Client: The target is an ExbD/TolR family protein from Asticcacaulis, possibly a single domain of it: MTYKNATVIASIAVAFLHPPVATARTDPPAAVAIDVTIVVRVVDAKTVRVDDQDVAIGDLRTVLATQQGTAATRQTRILLAVSPQTPYDDFMAVLKQIQAWGYVRIALVRDDR

The starting antibody Fv, numbered sequentially along each chain: VH: EVQLVESGGGLIQPGGSLRLSCAASGFTSSFYLLSWVRQAPGKGLEWVSVIRSDGNTYYADSVKGRFTISRDNSKNTLYLQMSSLRAEDTAVYYCARMYFFDDHYWGQGTMVTVSS VL: DIQMTQSPFTLSASVGDRVTITCRASQSIPNNLNWYQQKPGKAPKLLIYAAYSRQSGVPSRFSGSESGTDFTLTISSLQPEDFATYYCQQIDFDQLTFGQGTKVEIK

Predicted structure:
């Protein structure tokens, strides 16, 4: 965890700073809500890719749960990467499944590869 | 280049039937949503119906049971069969091809007037 | 069914103003939200797809954003050609619901 204009992430234990610096004021060294983001690349209606691994849709719930760790499902961000050659219904099948598991922060991104 | 041209609009009495057509040029794929959207004079856009790439059809509650969307892929033509027409169905009817990204196209619309 | 509540219905503005139009979804939806511009007698024109992405040829003064179930279209500096009616639309399996529209008028 580095300081400065950092994106503020994760809960952080407070530390005491000594005299020349802010006292008791733990400026959150960027105290953060955990904002887990998982990239899911759509291959087709039954297969996605997470961390360069093909994942069958039937295994995806477990993979997402592992990746999100202790973050709440409702607060986990899913980036759903979709190529322009993907049939609409293949995308919707994957999207609907992810929604059914309780993920609500889903963003569609273009995958031009 | 994709172009959508609607036809079949006109004046019809309440209770009548009318079939709208949308001739598409430049279609090369069935990946897209094909939809009818209407706009009553001075009113906002109202989605009417969609046919999906898998052939499933969906309708707004206001037209369910009275309108039927269909397509003929060999002719690149989308249809809307309208029956039991009411004054409230008076609108410009647009044909549209939609996608989850940019690749959207709209026709210029065809006017349907339902009046005694 | 998902309802899209668009506000305001009418907005009076001057050239150069920053304009903000909001759509609220009745439940959580993905970013499958489009913004359209419509001028009288013309078909709607797509401005923004996927909540954030500008259609090709759309000026950079148009931008989209989201927060929870609220989606926002912003025009950073209104131009004379921007006086029109704006609609949001969500795209879902079963419905392609539009907001009620926002007419942007000369003040």
């Amino acid at each position: 965890m580095t300081y400065k204009n950092a994106t503020v992430i994760a809960s952080i234990a407070v530390a005491f700073l000594h005299p020349p610096v802010a006292t008791a004021r733990t400026d959150p060294p960027a105290a953060v809500a955990i904002d887990v983001t998982i990239v899911v690349r759509v291959v087709d209606a039954k297969t996605v890719r997470v961390d360069d691994q093909d994942v069958a849709i039937g295994d995806l719930r477990t993979v997402l749960a592992t990746q999100q760790g202790t973050a709440a499902t409702r607060q986990t961000r899913i980036l759903l990467a979709v190529s322009p050659q993907t049939p609409y219904d293949d995308f919707m099948a994957v999207l609907k499944q992810i929604q059914a598991w309780g993920y609500v922060r889903i963003a569609l991104v273009r995958d031009d590869r | 280049e994709v172009q959508l041209v609607e036809s079949g609009g006109g004046l019809i009495q309440p209770g009548g039937s009318l079939r709208l057509s949308c001739a598409a040029s430049g279609f090369t794929s069935s990946f897209y949503l094909l939809s009818w959207v209407r706009q009553a004079p001075g009113k906002g856009l109202e989605w009417v119906s969609v046919i999906r790439s898998d052939g499933n059809t969906y309708y707004a509650d206001s037209v369910k049971g009275r309108f039927t969307i269909s397509r003929d892929n060999s002719k690149n033509t989308l249809y809307l069969q309208m029956s039991s027409l009411r004054a409230e169905d008076t609108a410009v009817y647009y044909c549209a091809r939609m996608y989850f990204f940019d690749d959207h196209y709209w026709g210029q619309g065809t006017m349907v007037t339902v009046s005694s | 069914d998902i309802q899209m509540t668009q506000s305001p219905f009418t907005l009076s503005a001057s050239v150069g103003d920053r304009v903000t139009i909001t759509c609220r979804a009745s439940q959580s939806i993905p970013n499958n939200l489009n913004w359209y511009q419509q001028k009288p007698g013309k078909a709607p024109k797509l401005l923004i797809y996927a909540a954030y992405s500008r259609q090709s040829g759309v000026p950079s003064r148009f931008s989209g954003s989201e927060s929870g179930t609220d989606f926002t279209l912003t025009i950073s500096s209104l131009q004379p050609e921007d006086f029109a009616t704006y609609y949001c639309q969500q795209i879902d399996f079963d419905q392609l619901t539009f907001g009620q529209g926002t007419k942007v008028e000369i003040k």

Consultant: All the structures and binding effects we discuss are computed predictions, not measurements.

Client: The first trial puts serine in place of H:Arg52, arginine in place of H:Asp54, leucine in place of H:Phe100 and glutamate in place of H:Asp102, where H: marks the heavy chain and L: the light. Does that reduce affinity?

Consultant: No, predicted affinity increases, making this the current lead. The starting design has no reliable pose for comparison. Now, in CDR-H2, H:Ser52 hydrogen-bonds to target Asp89, while H:Arg54 rests against Asp89 and forms a salt bridge with Asp90. In CDR-H3, H:Leu100 meets target Phe91 and H:Glu102 pairs with Arg110. Complementary charges plausibly help, though no substitution is isolated.

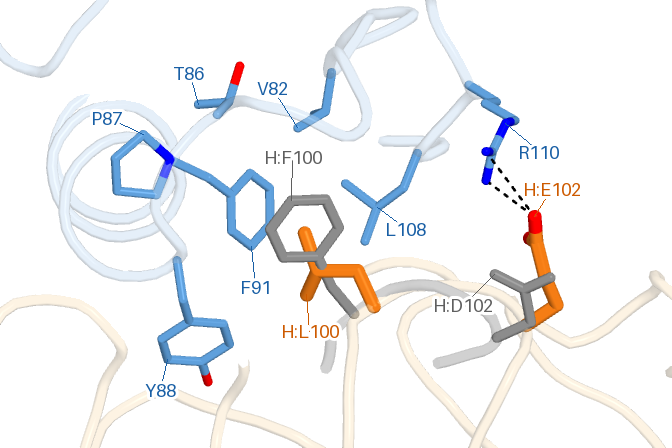
Leucine in place of H:Phe100 and glutamate in place of H:Asp102 near target Phe91 and Arg110, with old side chains gray, new ones orange and target residues blue. Only one of the repeated predictions is pictured each time, with dashes for its possible hydrogen bonds; a bond that most other predictions lack is treated as absent in the text.

Client: Do leucine in place of H:Phe101 and methionine in place of L:Asn32 compromise binding relative to the current lead?

Consultant: No, the pair is a large predicted improvement and carries forward. H:Phe101 lay against target Val82, Val109 and Arg110; leucine keeps Val82 and picks up Pro84. In CDR-L1, L:Asn32 touched only Leu108, whereas methionine also reaches Phe91, Met92 and Leu95. A flexible nonpolar chain should suit that hydrophobic patch, but either substitution could be responsible.

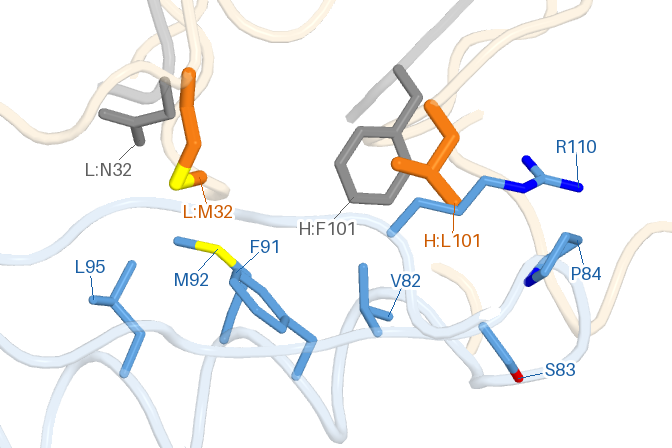
Leucine in place of H:Phe101 and methionine in place of L:Asn32, with target Val82, Pro84, Phe91, Met92 and Leu95.

Client: What's leucine in place of L:Pro30 likely to do to binding?

Consultant: Likely enhance it, so it joins the lead. Proline contacted target Leu95; leucine spans both that helix residue and Ile106 on a strand, probably covering more hydrophobic surface. Other contacts rearrange too: H:Leu100 gains target Val82 and L:Ile91 gains a backbone hydrogen bond to Tyr88, while L:Met32 loses Met92.

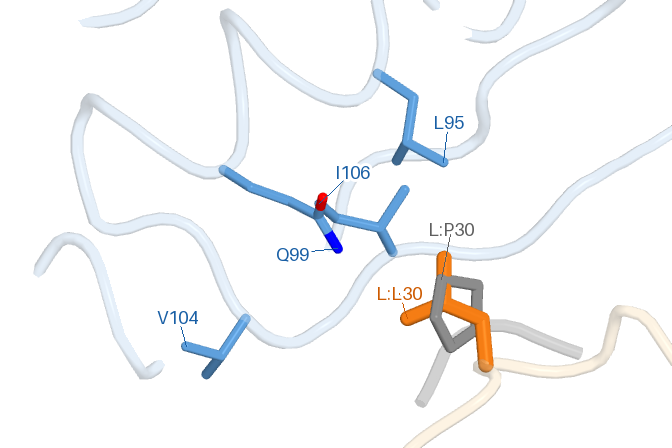
Leucine in place of L:Pro30, beside target Leu95 and Ile106.

Client: Predict how phenylalanine in place of H:Leu33, asparagine in place of L:Leu30 and aspartate in place of L:Tyr49 affect complex formation.

Consultant: It is predicted to be strongly disfavoured, and no dependable pose emerges. In the lead, H:Leu33 of CDR-H1 sits against target Tyr88, and framework residue L:Tyr49 only grazes Arg110. Polar asparagine seems a poor match for target Leu95 and Ile106, but the blame can't be apportioned.

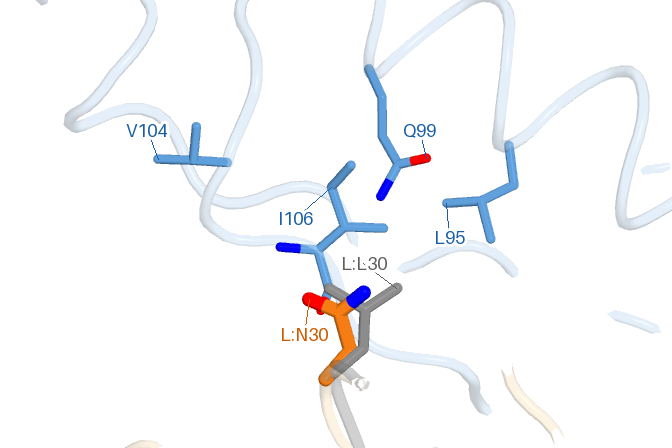
Asparagine in place of L:Leu30, overlaid on the lead's pose near target Leu95 and Ile106.

Client: Is binding better with lysine in place of H:Ser52, threonine in place of H:Ser53 and methionine in place of H:Leu101, or not?

Consultant: Not. It's predicted to be much worse. The binder shifts, and lysine lies against target Tyr88, giving up serine's hydrogen bond to Asp89. Yet H:Thr53 bonds to Asp89, which its predecessor only brushed, and H:Met101 adds Leu108 and Val109 to Val82 and Arg110. These contacts don't readily explain the drop.

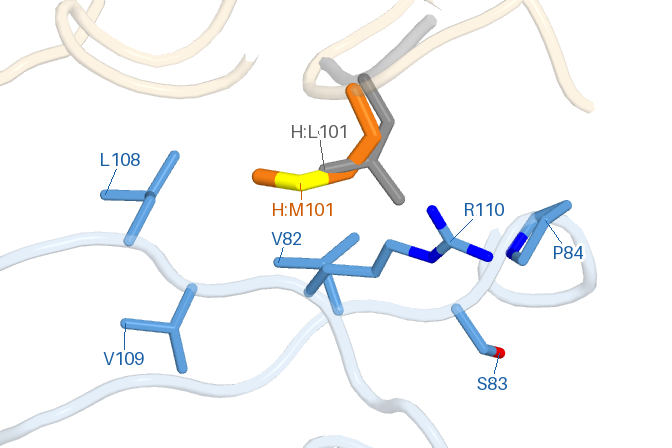
Methionine in place of H:Leu101, with target Val82, Leu108, Val109 and Arg110.

Client: Take lysine in place of H:Tyr99, proline in place of L:Asn31, valine in place of L:Ala50 and leucine in place of L:Tyr52. Do they reduce affinity?

Consultant: Yes, predicted affinity falls sharply, with no trustworthy pose. In the lead, H:Tyr99 hydrogen-bonds to the target backbone at Ser83 and Thr86, and L:Asn31 does so at Leu108. Proline cannot donate a hydrogen bond, which may contribute. The two CDR-L2 positions had little or no target contact.

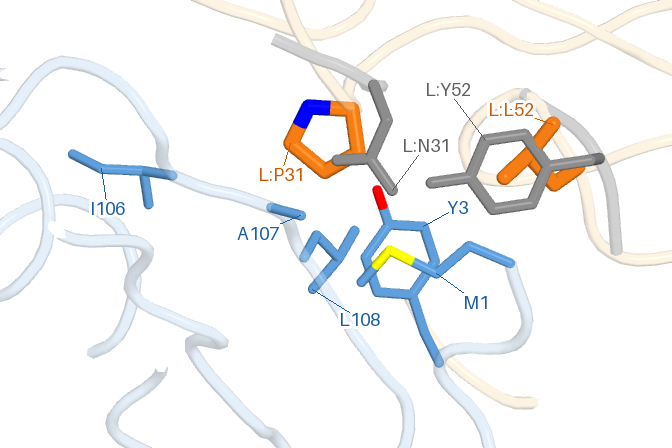
Proline in place of L:Asn31 and leucine in place of L:Tyr52, overlaid on the lead's pose near target Ala107 and Leu108.

Client: Do tryptophan in place of H:Leu33, histidine in place of H:Arg54, valine in place of H:Tyr99 and asparagine in place of H:Leu101 compromise binding?

Consultant: Yes, severely in the prediction, and the binder can't be placed reliably. Mostly neutral histidine would struggle to replace arginine's salt bridge with target Asp90, and asparagine brings a polar group to Val82. Both are only possible causes.

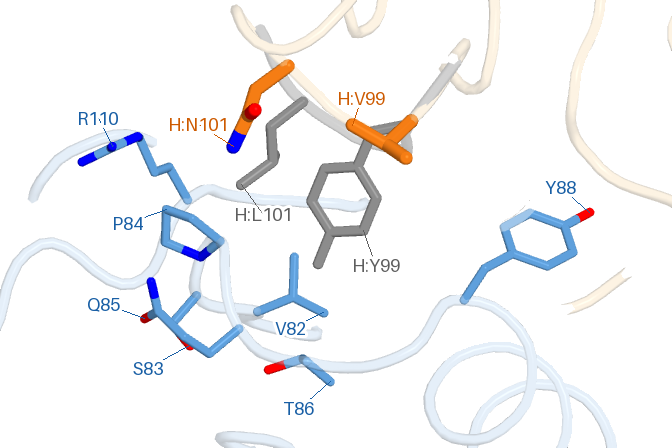
Asparagine in place of H:Leu101 and valine in place of H:Tyr99, overlaid on the lead's pose near target Val82, Pro84 and Thr86.

Client: What's phenylalanine in place of H:Leu100, on its own, likely to do?

Consultant: Likely diminish binding greatly. Leucine nestles among target Val82, Tyr88, Phe91 and Leu108; phenylalanine retains only Leu108. The pose moves, and H:Glu102 loses its salt bridge with Arg110. Both side chains are hydrophobic, so I infer that shape matters here and the rigid ring fits poorly.

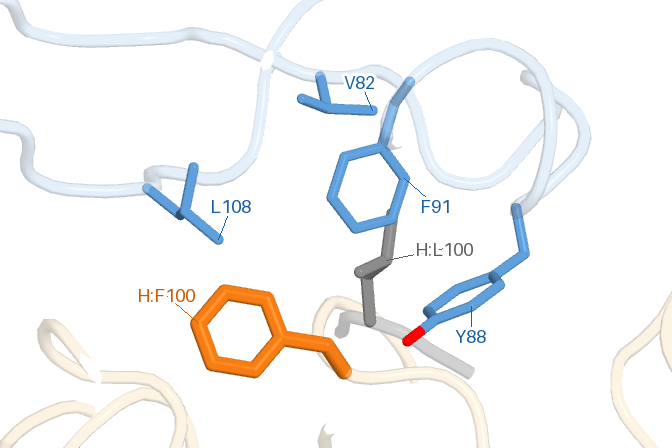
Phenylalanine in place of H:Leu100, with target Val82, Tyr88, Phe91 and Leu108.

Client: Predict the outcome of tyrosine in place of H:Leu33, alanine in place of H:Gly55, serine in place of H:Leu101 and lysine in place of L:Leu30.

Consultant: Complex formation is predicted to be heavily disfavoured, without a credible pose. H:Gly55 only skimmed target Asp89, but the leucines lay against Tyr88, Val82, Leu95 and Ile106. Bringing polar or charged groups to those largely nonpolar surfaces is probably costly.

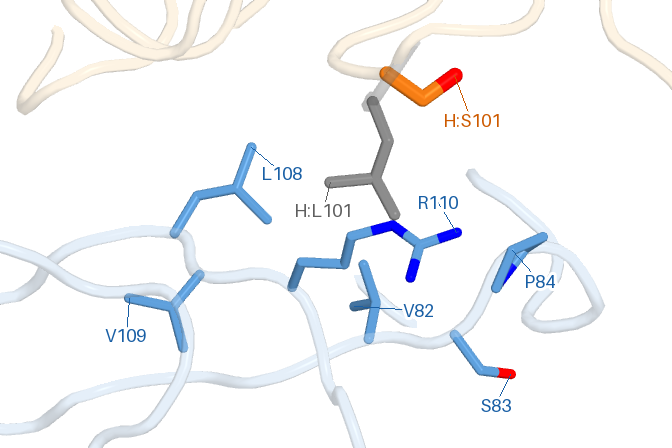
Serine in place of H:Leu101, overlaid on the lead's pose near target Val82 and Arg110.

Client: Is binding better with isoleucine in place of H:Phe31, aspartate in place of H:Tyr32, methionine in place of H:Leu100 and leucine in place of L:Tyr49?

Consultant: No, it's computed to be far worse. Isoleucine loses phenylalanine's contacts with target Gln85 and Pro87, and H:Met100 keeps Phe91 and Leu108 but misses Val82 and Tyr88. H:Asp32 gains a hydrogen bond to the Tyr88 backbone, while L:Leu49 stays peripheral. The shifted pose also breaks the Arg110 salt bridge, so the losses may outweigh that gain.

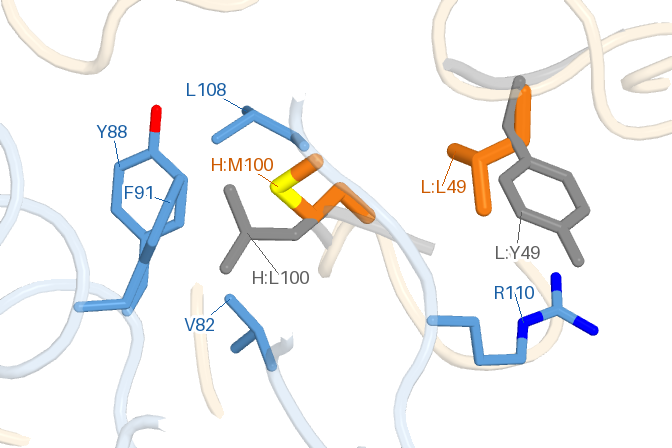
Methionine in place of H:Leu100 and leucine in place of L:Tyr49, with target Phe91, Leu108 and Arg110.

Client: Do leucine in place of H:Tyr99, valine in place of H:Leu100, tryptophan in place of H:Glu102 and serine in place of L:Tyr52 reduce affinity?

Consultant: Yes, modelled affinity drops steeply and the pose changes. H:Leu99 lacks tyrosine's hydrogen bonds, and the shorter H:Val100 reaches target Tyr88 and Phe91 but not Val82 or Leu108. Tryptophan spreads over Val82, Ser83, Pro84 and Arg110, yet has no charge to pair with the arginine. Position L:52 stays out of contact.

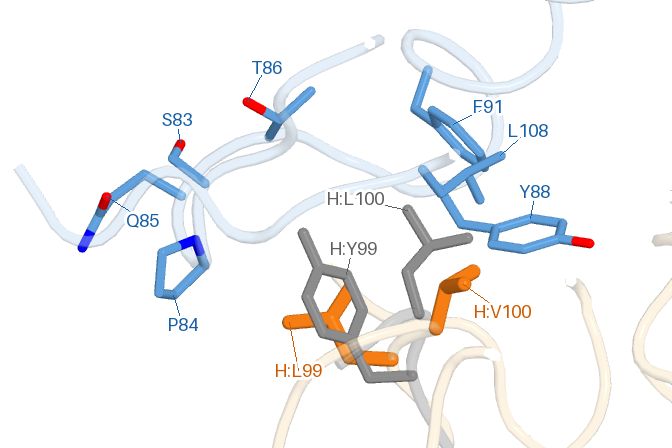
Leucine in place of H:Tyr99 and valine in place of H:Leu100, with target Pro84, Thr86, Tyr88 and Phe91.

Client: Do asparagine in place of H:Ser52 and threonine in place of H:Leu100 compromise binding?

Consultant: Yes, the prediction is far poorer and offers no convincing pose. Threonine is short and polar for leucine's hydrophobic site, and asparagine may not reproduce serine's bond to target Asp89. Their effects can't be separated.

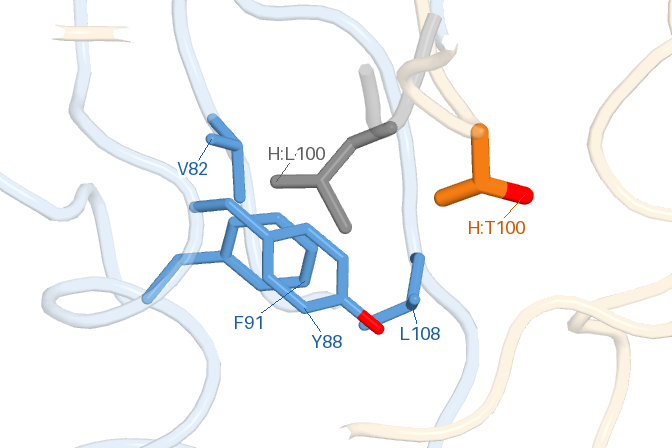
Threonine in place of H:Leu100, overlaid on the lead's pose among target Val82, Tyr88, Phe91 and Leu108.

Client: What's phenylalanine in place of H:Tyr99 likely to do?

Consultant: Likely diminish binding. The ring still touches target Pro84, and now Ser83, but the hydrogen bonds to the Ser83 and Thr86 backbone vanish. The pose shifts, and H:Arg54 loses its backbone bond to Asp89. I infer that when a ring sits against this target loop, its hydroxyl helps position it.

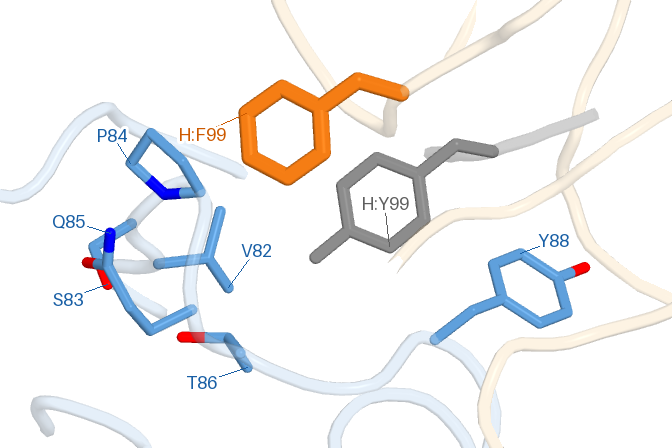
Phenylalanine in place of H:Tyr99, beside target Ser83, Pro84 and Thr86.

Client: Predict the outcome of phenylalanine in place of L:Asn31.

Consultant: Complex formation is predicted to be much less favourable. Phenylalanine keeps target Ala107 and Leu108 and adds Phe91 and Ile106, but forfeits the hydrogen bond to the Leu108 backbone. As the binder moves, H:Leu100 loses Leu108 too. Bonding to this strand seems worth more than extra hydrophobic contact.

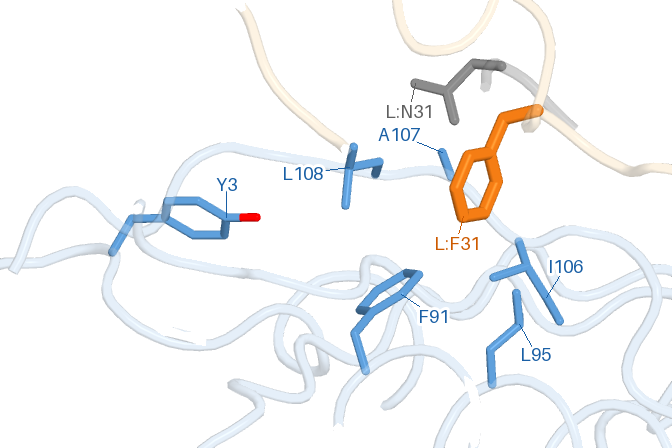
Phenylalanine in place of L:Asn31, with target Phe91, Ile106, Ala107 and Leu108.

Client: Is binding better with asparagine in place of H:Tyr99, isoleucine in place of H:Leu101 and phenylalanine in place of L:Tyr49, or not?

Consultant: Not better; predicted binding is about the same, so the lead stands. In a shifted pose, asparagine drops tyrosine's bonds and only grazes target Pro84. Isoleucine adds Ser83, Pro84 and Leu108 to Val82 and Arg110, perhaps compensating, while L:Phe49 remains marginal. Tyrosine appears dispensable in this combination.

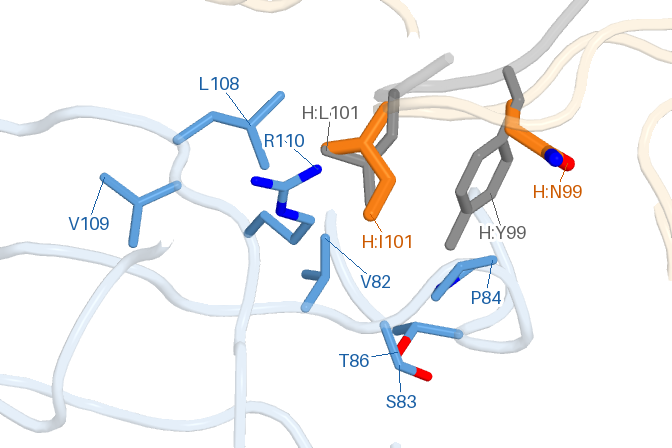
Isoleucine in place of H:Leu101 and asparagine in place of H:Tyr99, with target Val82, Ser83, Pro84 and Leu108.

Client: Do alanine in place of H:Leu33 and phenylalanine in place of H:Leu100 reduce affinity?

Consultant: Yes, expected affinity decreases greatly. Alanine no longer reaches target Tyr88, and phenylalanine again holds only Leu108 in a displaced pose. That ring was already damaging alone, so alanine's share is unclear.

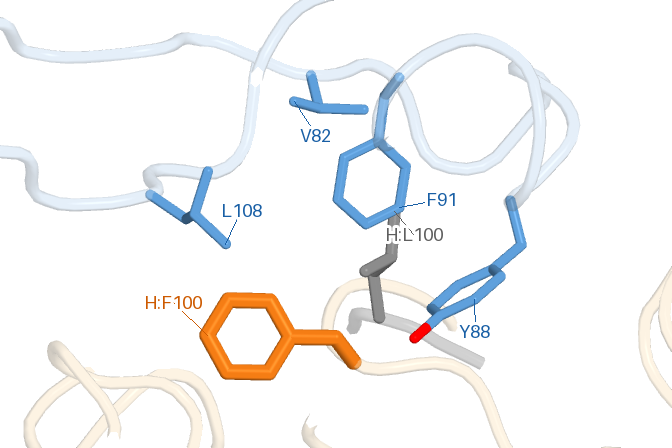
Phenylalanine in place of H:Leu100, near target Val82, Tyr88, Phe91 and Leu108.

Client: Do methionine in place of H:Leu34, asparagine in place of H:Tyr99 and phenylalanine in place of L:Asp92 compromise binding?

Consultant: No, they're a predicted improvement and become the lead. In CDR-L3, aspartate only brushed target Tyr88, Met92 and Leu95; phenylalanine settles against Leu95 and Gln99. Position H:34 makes no lasting contact before or after, and H:Asn99 gives up tyrosine's. The pose adjusts, with H:Asn56 bonding to target Asp89. A ring plausibly suits the helix surface better than a charge, though nothing isolates it.

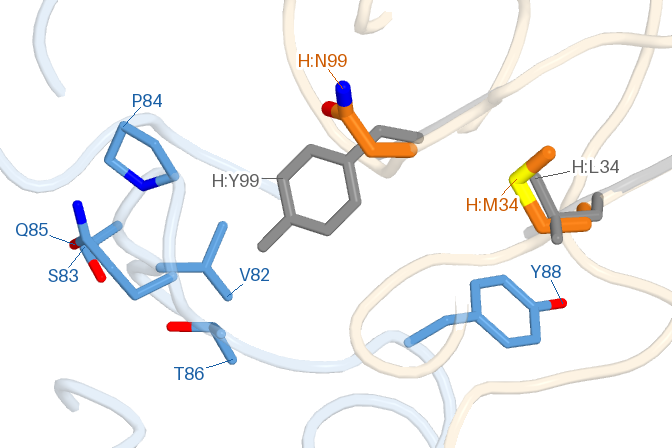
Asparagine in place of H:Tyr99 and methionine in place of H:Leu34, with target Ser83, Pro84 and Thr86.

Client: Which design is best overall?

Consultant: That one, with a confidently modelled interface and far better predicted binding than the start. It keeps the substitutions from trials 1, 2, 3 and 17: VH: EVQLVESGGGLIQPGGSLRLSCAASGFTSSFYLMSWVRQAPGKGLEWVSVISSRGNTYYADSVKGRFTISRDNSKNTLYLQMSSLRAEDTAVYYCARMNLLEDHYWGQGTMVTVSS VL: DIQMTQSPFTLSASVGDRVTITCRASQSILNMLNWYQQKPGKAPKLLIYAAYSRQSGVPSRFSGSESGTDFTLTISSLQPEDFATYYCQQIFFDQLTFGQGTKVEIK

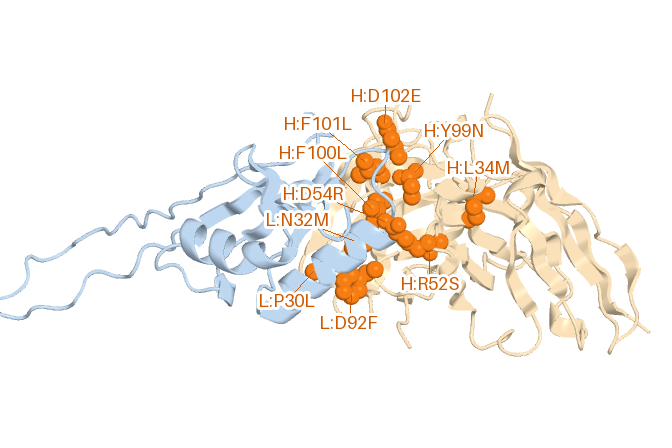
The final complex, with the target pale blue, the binder pale orange and side chains that differ from the start as orange spheres.

Client: So what does this target want from a binder?

Consultant: The predictions favour aliphatic side chains over its hydrophobic helix and strand surface. The best-supported choices are leucine at H:100, among target Val82, Tyr88, Phe91 and Leu108, and leucine at L:30, across Leu95 and Ile106. Around them, the best design has H:Leu33 on Tyr88, H:Leu101 on Val82, L:Met32 on Phe91 and Leu108, and the aromatic L:Phe92 on Leu95 and Gln99.

They also favour specific polar partners: L:Asn31 for the target's Leu108 backbone, H:Ser52 and H:Asn56 for Asp89, positive H:Arg54 for Asp90 and negative H:Glu102 for Arg110. Of these, only L:Asn31 is tested alone.

They argue against phenylalanine at H:100, L:31 or H:99, although asparagine is tolerated at H:99. Less certainly, since those substitutions come in groups, they discourage other replacements for H:Leu100, rings at H:33 and polar residues at H:101 or L:30. Extra contacts seem to help little when they displace the binder from these anchors.